Researcher: The target is an acyl carrier protein from Sphingomonadaceae: MTPADRTRRILREHLGVDAEQLTDDAHLADDLGADSLDPVELALAVEDEFSITVTDDETAACTTVGDWIKLVEGRVG

The starting nanobody, numbered sequentially along its chain, is: EVQLVESGGGLVQPGGSLRLSCAASGRTDSIYILAWFRQAPGQEREFVAGIRVSNGNTLYADSVRGRFTNSRDNSKNTLYLQMNSLRAEDTAVYYCAARVGRTYGGWEEPETYDYWGQGTLVTVSS

A model of the two together, with the target as the first chain:
């Protein structure tokens, strides 16, 4: 699985949404029903999956599915 | 504490339909996710479907998507699983599970659920 595919799986499994809703432009809060604590939990899940560190500022900057994928792709190389 | 009681299991032919119920009681206002899992003989417990109580977001396992529908009756505090187009591989004991509070972990991980029902058997056989 690509890093992008693994990131979408994390988003699917933590937000409770269908894979078809996980387009790059989908907004976590507006389109996927995320609340204010979901980004914190997603950051922890991403850190565990990829063995990376995600800062609070980086988490706050990730408002779309595409943002999360770009964050992960930039770290795993 | 939360109590979960499943019902509606039985014997059905392939292609048939069945509706499972899970009645929740006790401190149900603390429930974050309600979910269905299933376990076939010789297999590990497998996530089937779940619903996040606060927003209604619903997750389905790929093996059941398009065939099963999760729904909730708030007036009866009851979770339903409508199972259509049943196959032999759907044969299992079906469990209702509740996660209270925000536990770290994906919805499909059984170890993140705090309360479990005793299960209801579904057999799909000709």
């Amino acid at each position: 699985m690509t890093p992008a595919d693994r990131t979408r799986r994390i988003l699917r499994e933590h937000l409770g949404v269908d894979a078809e809703q996980l387009t790059d432009d989908a907004h976590l809060a507006d389109d996927l029903g995320a609340d204010s604590l979901d980004p914190v939990e997603l950051a922890l899940a991403v850190e565990d999956e990829f063995s990376i560190t995600v800062t609070d500022d980086e988490t706050a900057a990730c408002t779309t599915v595409g943002d999360w994928i770009k964050l992960v792709e930039g770290r795993v190389g | 504490e939360v109590q979960l009681v499943e019902s509606g299991g039985g014997l059905v032919q392939p292609g048939g339909s069945l509706r499972l119920s899970c009645a929740a009681s006790g401190r149900t206002d603390s429930i974050y996710i309600l979910a269905w899992f299933r376990q076939a003989p010789g297999q590990e417990r497998e996530f089937v479907a779940g619903i996040r109580v606060s927003n209604g977001n619903t997750l389905y396992a790929d093996s059941v998507r398009g065939r099963f529908t999760n729904s909730r009756d708030n007036s009866k505090n009851t979770l339903y699983l409508q199972m259509n187009s049943l196959r032999a591989e759907d044969t299992a004991v079906y469990y209702c599970a509740a996660r209270v509070g925000r536990t770290y972990g994906g919805w499909e991980e059984p170890e993140t659920y705090d309360y479990w029902g005793q299960g209801t058997l579904v057999t799909v056989s000709s």

Modeller: Every structure and outcome here is a computed prediction, with no experimental check behind it.

Researcher: What does G101E in the nanobody's CDR3 do?

Modeller: It outperforms the starting design in silico and becomes the working design. Neither Gly101 nor the glutamate keeps up a contact with the target, so the effect is probably indirect, perhaps through the loop's shape. Nearby, the binder's Tyr104 now packs against target Glu41 and gives up its hydrogen bonds to the backbone of Leu44 and Ala45.

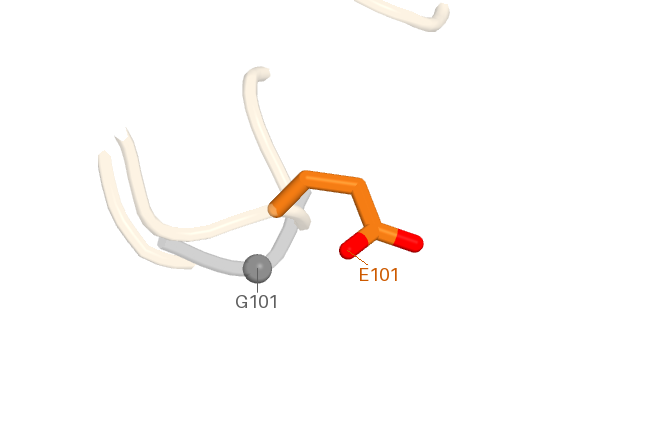
The G101E site, with no target residue near enough to draw; close-ups show old side chains in gray, new ones in orange and target residues in blue. Dashes in these pictures mark polar contacts in a single prediction; only those that persist from model to model count as bonds in the text.

Researcher: How about T103S, W107Q and P110E together, all in CDR3?

Modeller: That design underperforms in silico. The binder's Trp107 lies against the target from Glu13 to Gly16 and hydrogen-bonds to the backbone of Glu13 and His14. Glutamine keeps only the backbone-to-backbone bond with Glu13. Position 103 grazes the target either way, and 110 stays clear. The lost packing is a plausible cause, though this design cannot separate the mutations.

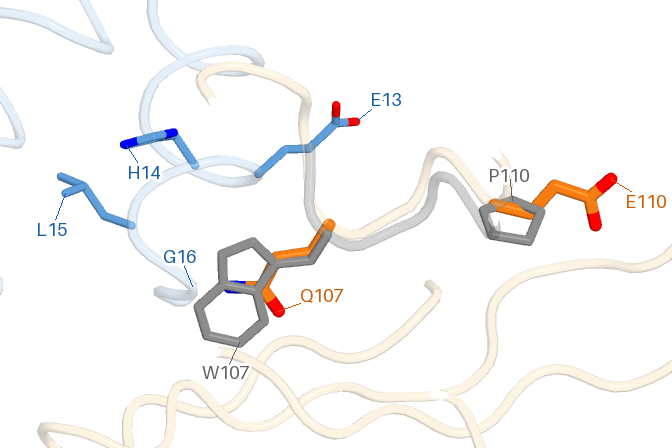
W107Q and P110E, shown with target Glu13, His14, Leu15 and Gly16.

Researcher: And N57S in CDR2, with Y104T and E108L in CDR3?

Modeller: In silico, it underperforms by a wide margin. The binder's Asn57 hydrogen-bonds to the backbone of target Leu15 and Leu32, and the shorter serine loses those bonds. Tyr104 covers target Glu41, Leu44, Ala45 and Asp48, whereas threonine packs only on Leu44 and adds a backbone bond to His14. Leu108 removes a like charge near target Glu13 and packs there, but the binder's Arg52 loses its salt bridge to Asp35 while gaining a bond to the His14 backbone. No single mutation can take the blame.

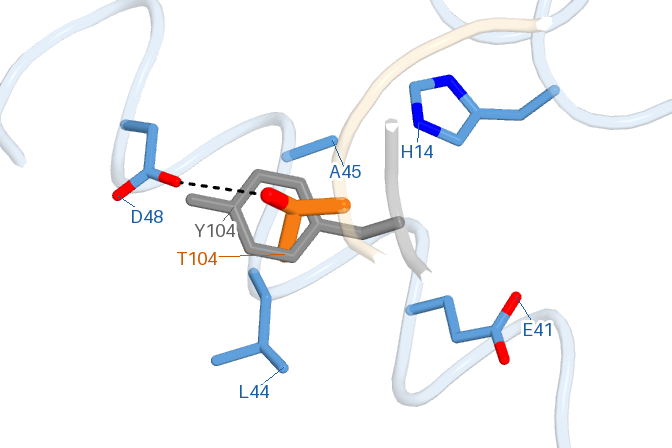
Y104T beside target His14, Glu41, Leu44, Ala45 and Asp48.

Researcher: What happens with Y104N alone?

Modeller: It underperforms the working design in silico. Asparagine still packs on target Glu41 and Leu44 and makes a backbone bond to His14, but no longer covers Ala45 or Asp48. The binder's Trp107 also loses a hydrogen bond to the Glu13 backbone. I infer that this helical surface suits a broad ring, which neither asparagine nor threonine can replace.

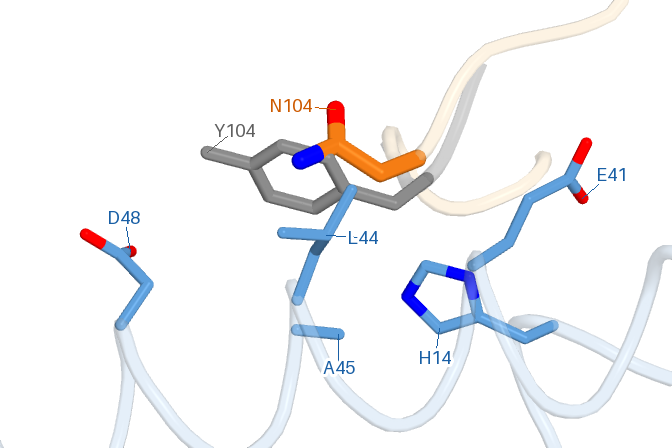
Y104N with target His14, Glu41, Leu44, Ala45 and Asp48.

Researcher: Does N55D in CDR2 change anything?

Modeller: It underperforms heavily in silico, and the complex has no reliable predicted arrangement. In the working design, Asn55 hydrogen-bonds to the backbone of target Gly33. Aspartate is similar in shape, but lacks the amide donor and brings negative charge toward an acidic region that includes target Asp35. Either difference could be responsible.

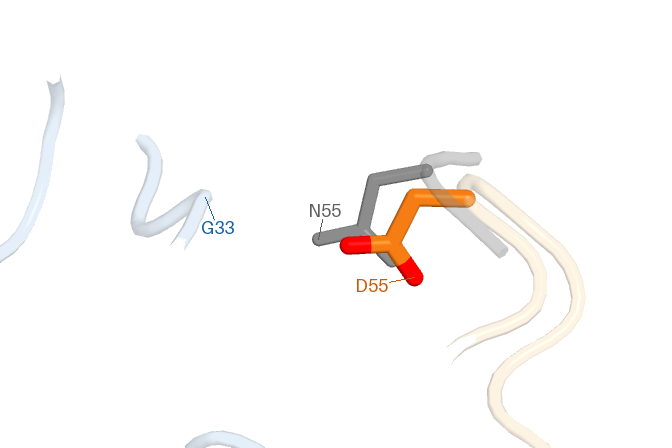
N55D next to target Gly33.

Researcher: What about W107Q by itself?

Modeller: The design underperforms in silico. Glutamine only brushes the target from Glu13 to Gly16, where tryptophan packs and hydrogen-bonds, and the binder's Arg52 loses its salt bridge to Asp35. So this mutation is costly even without T103S and P110E. A flexible polar side chain seems a poor cover for this stretch.

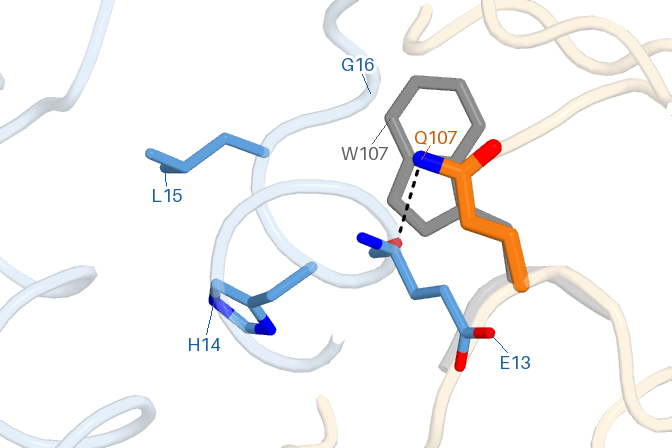
W107Q against target Glu13, His14, Leu15 and Gly16.

Researcher: How does G105L in CDR3 fare?

Modeller: This one outperforms in silico, so it joins G101E in the working design. Gly105 has no lasting contact, and leucine only just reaches target His14, which is too little to explain the gain. Replacing a flexible glycine may steady the loop, but that is conjecture.

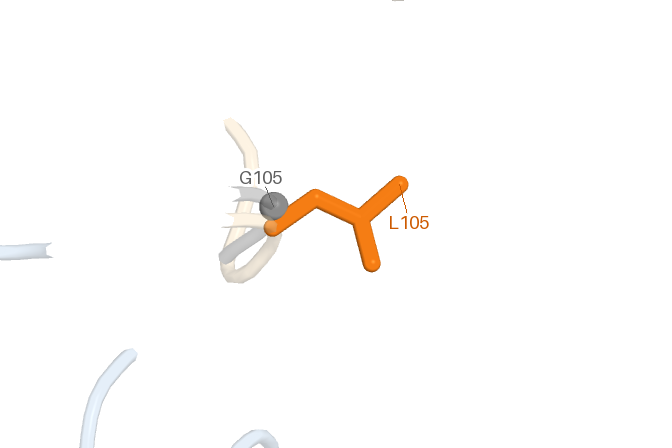
The G105L site, with no target residue close enough to be drawn.

Researcher: And L59V in CDR2?

Modeller: It underperforms markedly in silico. The binder's Leu59 packs on target Arg12 and Gly16, while the shorter valine keeps only Gly16. The neighbouring framework lets go too: Tyr60 loses its backbone bond to target Arg12, Asp62 its salt bridge to Arg12, and Arg65 its salt bridge to Glu20. Leucine's reach probably helps seat this whole edge of the nanobody.

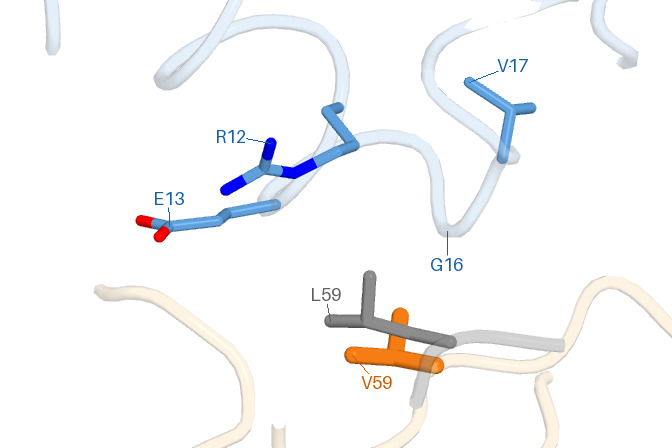
L59V with target Arg12, Glu13, Gly16 and Val17.

Researcher: What comes of combining N57L and L59T in CDR2 with T103V in CDR3?

Modeller: The combination severely underperforms in silico and yields no trustworthy binding position, so its contacts cannot be read. Leucine cannot make Asn57's side-chain hydrogen bonds, and threonine at 59 is short and branched like valine. Thr103 only skims target His14 and Glu41 to begin with. I suspect the CDR2 mutations, although neither is isolated here.

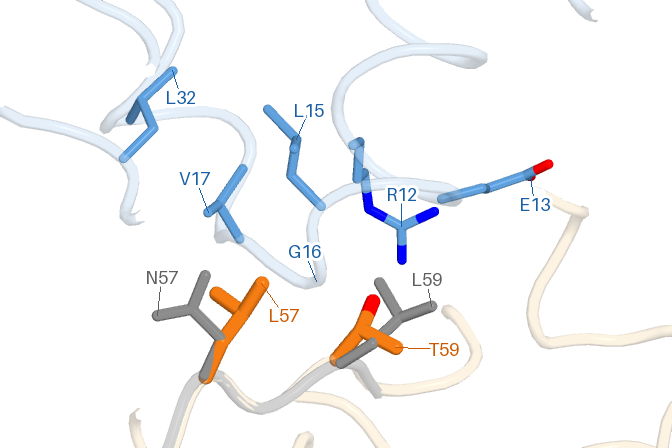
N57L and L59T laid onto the earlier design's pose, with target Arg12, Glu13, Leu15, Gly16, Val17 and Leu32.

Researcher: What about T58N, between those CDR2 positions?

Modeller: It performs about level with the working design in silico and is not kept. Threonine and asparagine both pair their backbone with that of target Gly16. A bond made by the main chain can survive a change of side chain, which probably explains the tolerance.

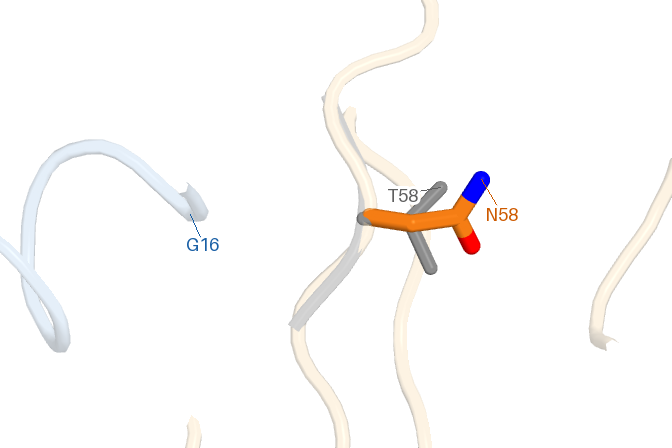
T58N beside target Gly16.

Researcher: How does the design respond to R102E in CDR3?

Modeller: It underperforms sharply in silico. The binder's Arg102 forms salt bridges with target Asp35, Asp38 and Glu41 and packs on Leu37. Glutamate still lies on Leu37, but puts negative charge beside Asp35 and Glu41, and the binder's Tyr60 loses its bond to Arg12. Turning attraction into repulsion at this acidic cluster is the likely cause.

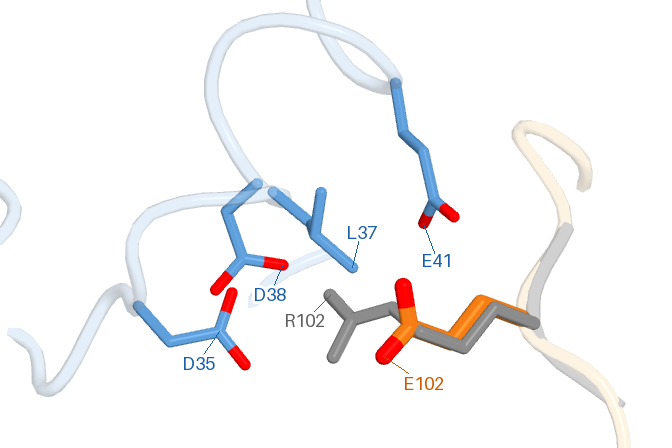
R102E among target Asp35, Leu37, Asp38 and Glu41.

Researcher: And E109A, further along CDR3?

Modeller: The result in silico is essentially unchanged, and the working design keeps Glu109. Neither side chain has a persistent contact with the target. Removing a negative charge away from the interface seems to matter little, even against so acidic a protein.

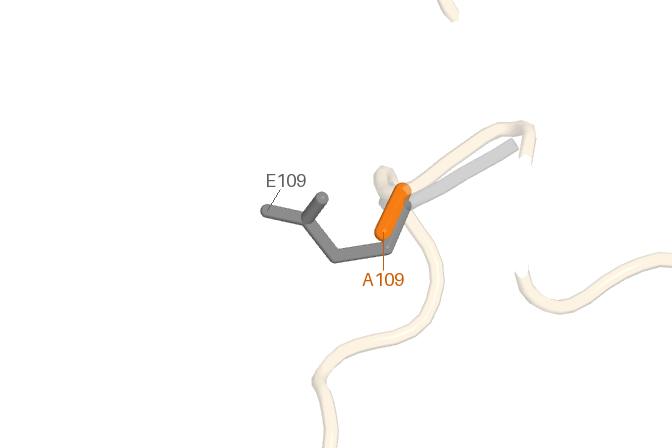
The E109A site, with no target residue within drawing range.

Researcher: What do L34D in CDR1 and L105Y and W107V in CDR3 do together?

Modeller: They greatly underperform the working design in silico. Valine keeps the backbone pairing with target Glu13 but loses tryptophan's packing on His14, Leu15 and Gly16. Tyr105 merely grazes His14, as leucine does. Elsewhere, the binder's Asn57, Tyr60 and Arg65 lose their contacts with target Gly16, Arg12 and Glu20, respectively. Binder position 34 stays off the target, but usually points into a nanobody's core, where aspartate could disturb the fold. The individual contributions remain unresolved.

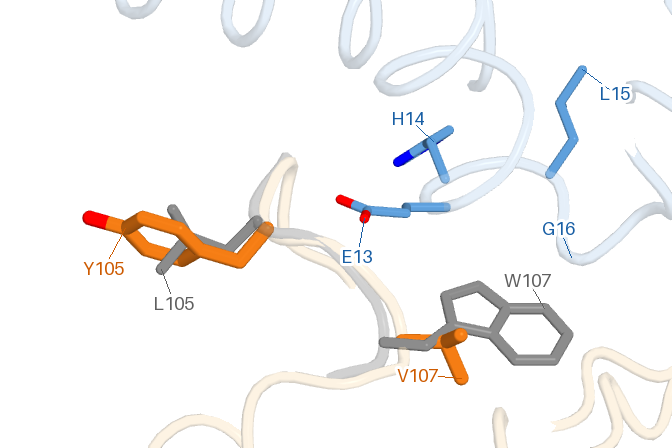
W107V and L105Y with target Glu13, His14, Leu15 and Gly16.

Researcher: How about R52Q and L59T in CDR2, plus R102Y in CDR3?

Modeller: In silico that underperforms drastically, with no dependable placement on the target. In the working design, Arg52 and Arg102 both form salt bridges with target Asp35 and Asp38, and their replacements are neutral. Leu59, which packs on target Arg12, is shortened as well. Losing the positive charges plausibly matters, but I cannot apportion the effect.

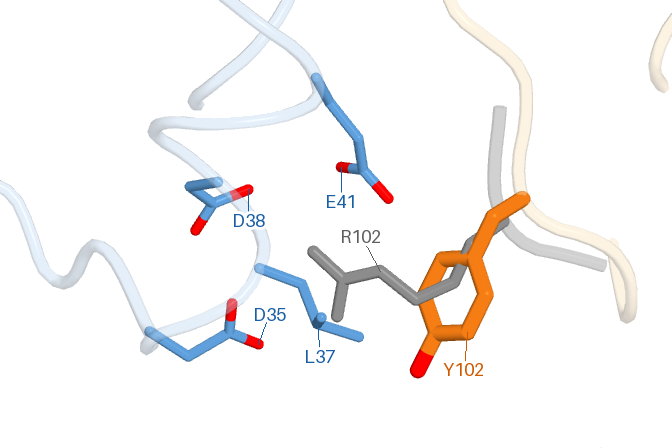
R102Y laid onto the earlier design's pose, with target Asp35, Leu37, Asp38 and Glu41.

Researcher: What does N57L do on its own?

Modeller: It underperforms by a long way in silico, again without a credible pose. Asn57 packs on target Gly16 and hydrogen-bonds to the backbone of Leu15 and Leu32. Leucine has similar bulk but no polar group, while serine in the earlier combination is polar but short. The site appears to need both the reach and the hydrogen bonding of the amide.

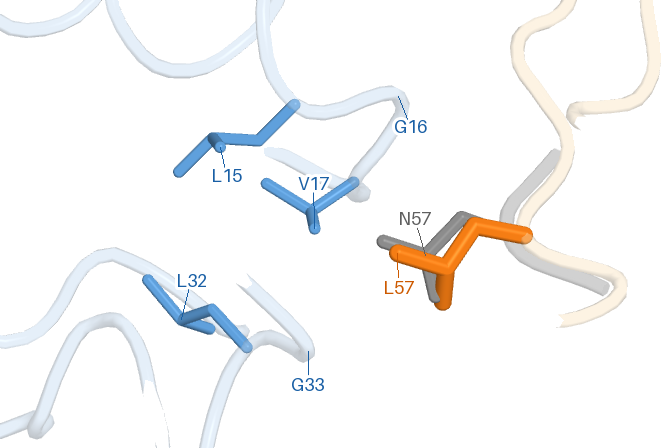
N57L with target Leu15, Gly16, Val17, Leu32 and Gly33.

Researcher: And Y32V in CDR1, with W107L and P110E in CDR3?

Modeller: This design outperforms in silico and becomes the working design. Leu107 keeps the backbone pairing with target Glu13 and, unlike glutamine or valine, still packs on His14. Val32 drops tyrosine's faint touch on target Asp38, and Glu110 stays out of contact. The binder's Arg52 gains packing on target Leu15 and a bond to the His14 backbone, and Tyr104 also bonds to His14, while Tyr60 and Asp62 release Arg12. The interface may be settling around His14, but no one mutation can be credited.

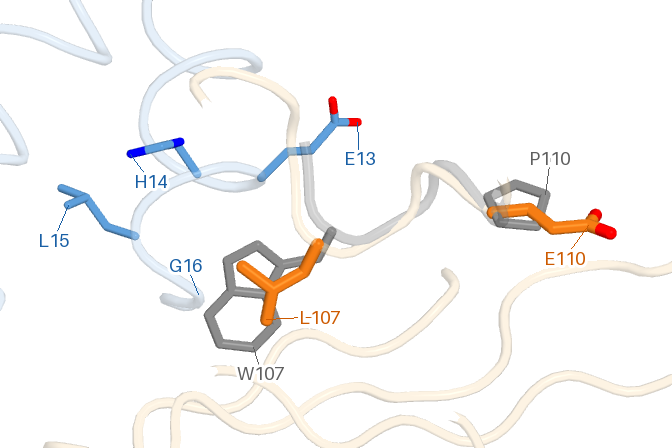
W107L and P110E, shown with target Glu13, His14, Leu15 and Gly16.

Researcher: Which design is best overall?

Modeller: That one, carrying Y32V, G101E, G105L, W107L and P110E. It far outperforms the starting nanobody in silico, and its interface is predicted with confidence. Its sequence is: EVQLVESGGGLVQPGGSLRLSCAASGRTDSIVILAWFRQAPGQEREFVAGIRVSNGNTLYADSVRGRFTNSRDNSKNTLYLQMNSLRAEDTAVYYCAARVERTYLGLEEEETYDYWGQGTLVTVSS

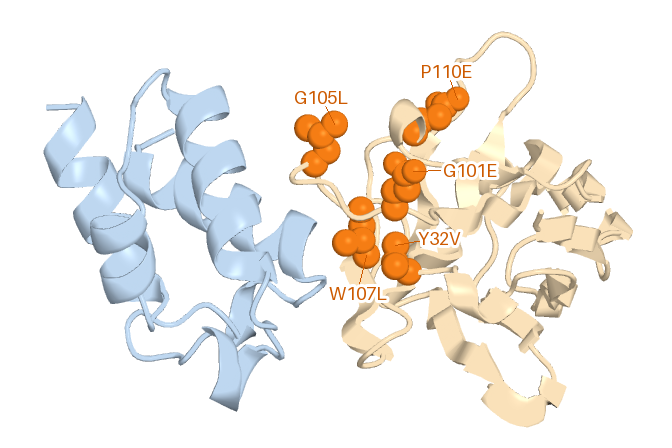
The whole final complex, with the target in pale blue, the binder in pale orange and side chains that differ from the start as orange spheres.

Researcher: So what does this target want from a binder?

Modeller: The predictions favor positive charge facing the target's Asp35, Asp38 and Glu41, supplied by the binder's Arg52 and Arg102, with Arg65 meeting Glu20. They favor asparagines at binder positions 55 and 57 for the target backbone at Gly33, Leu15 and Leu32, and main-chain pairing from position 58 to Gly16. For packing, they favor leucine at 59 against target Arg12, a broad ring at 104 across the helix from Glu41 to Asp48, and a hydrophobic side chain at 107 that reaches His14, such as tryptophan or, alongside its companion mutations, leucine.

They also favor replacing the binder's glycines at 101 and 105 with glutamate and leucine, for reasons the contacts leave unclear, and they tolerate the changes tried at 58 and 109. They argue against negative charge at 55 or 102, a nonpolar residue at 57, shorter side chains at 59 or 104, and glutamine at 107.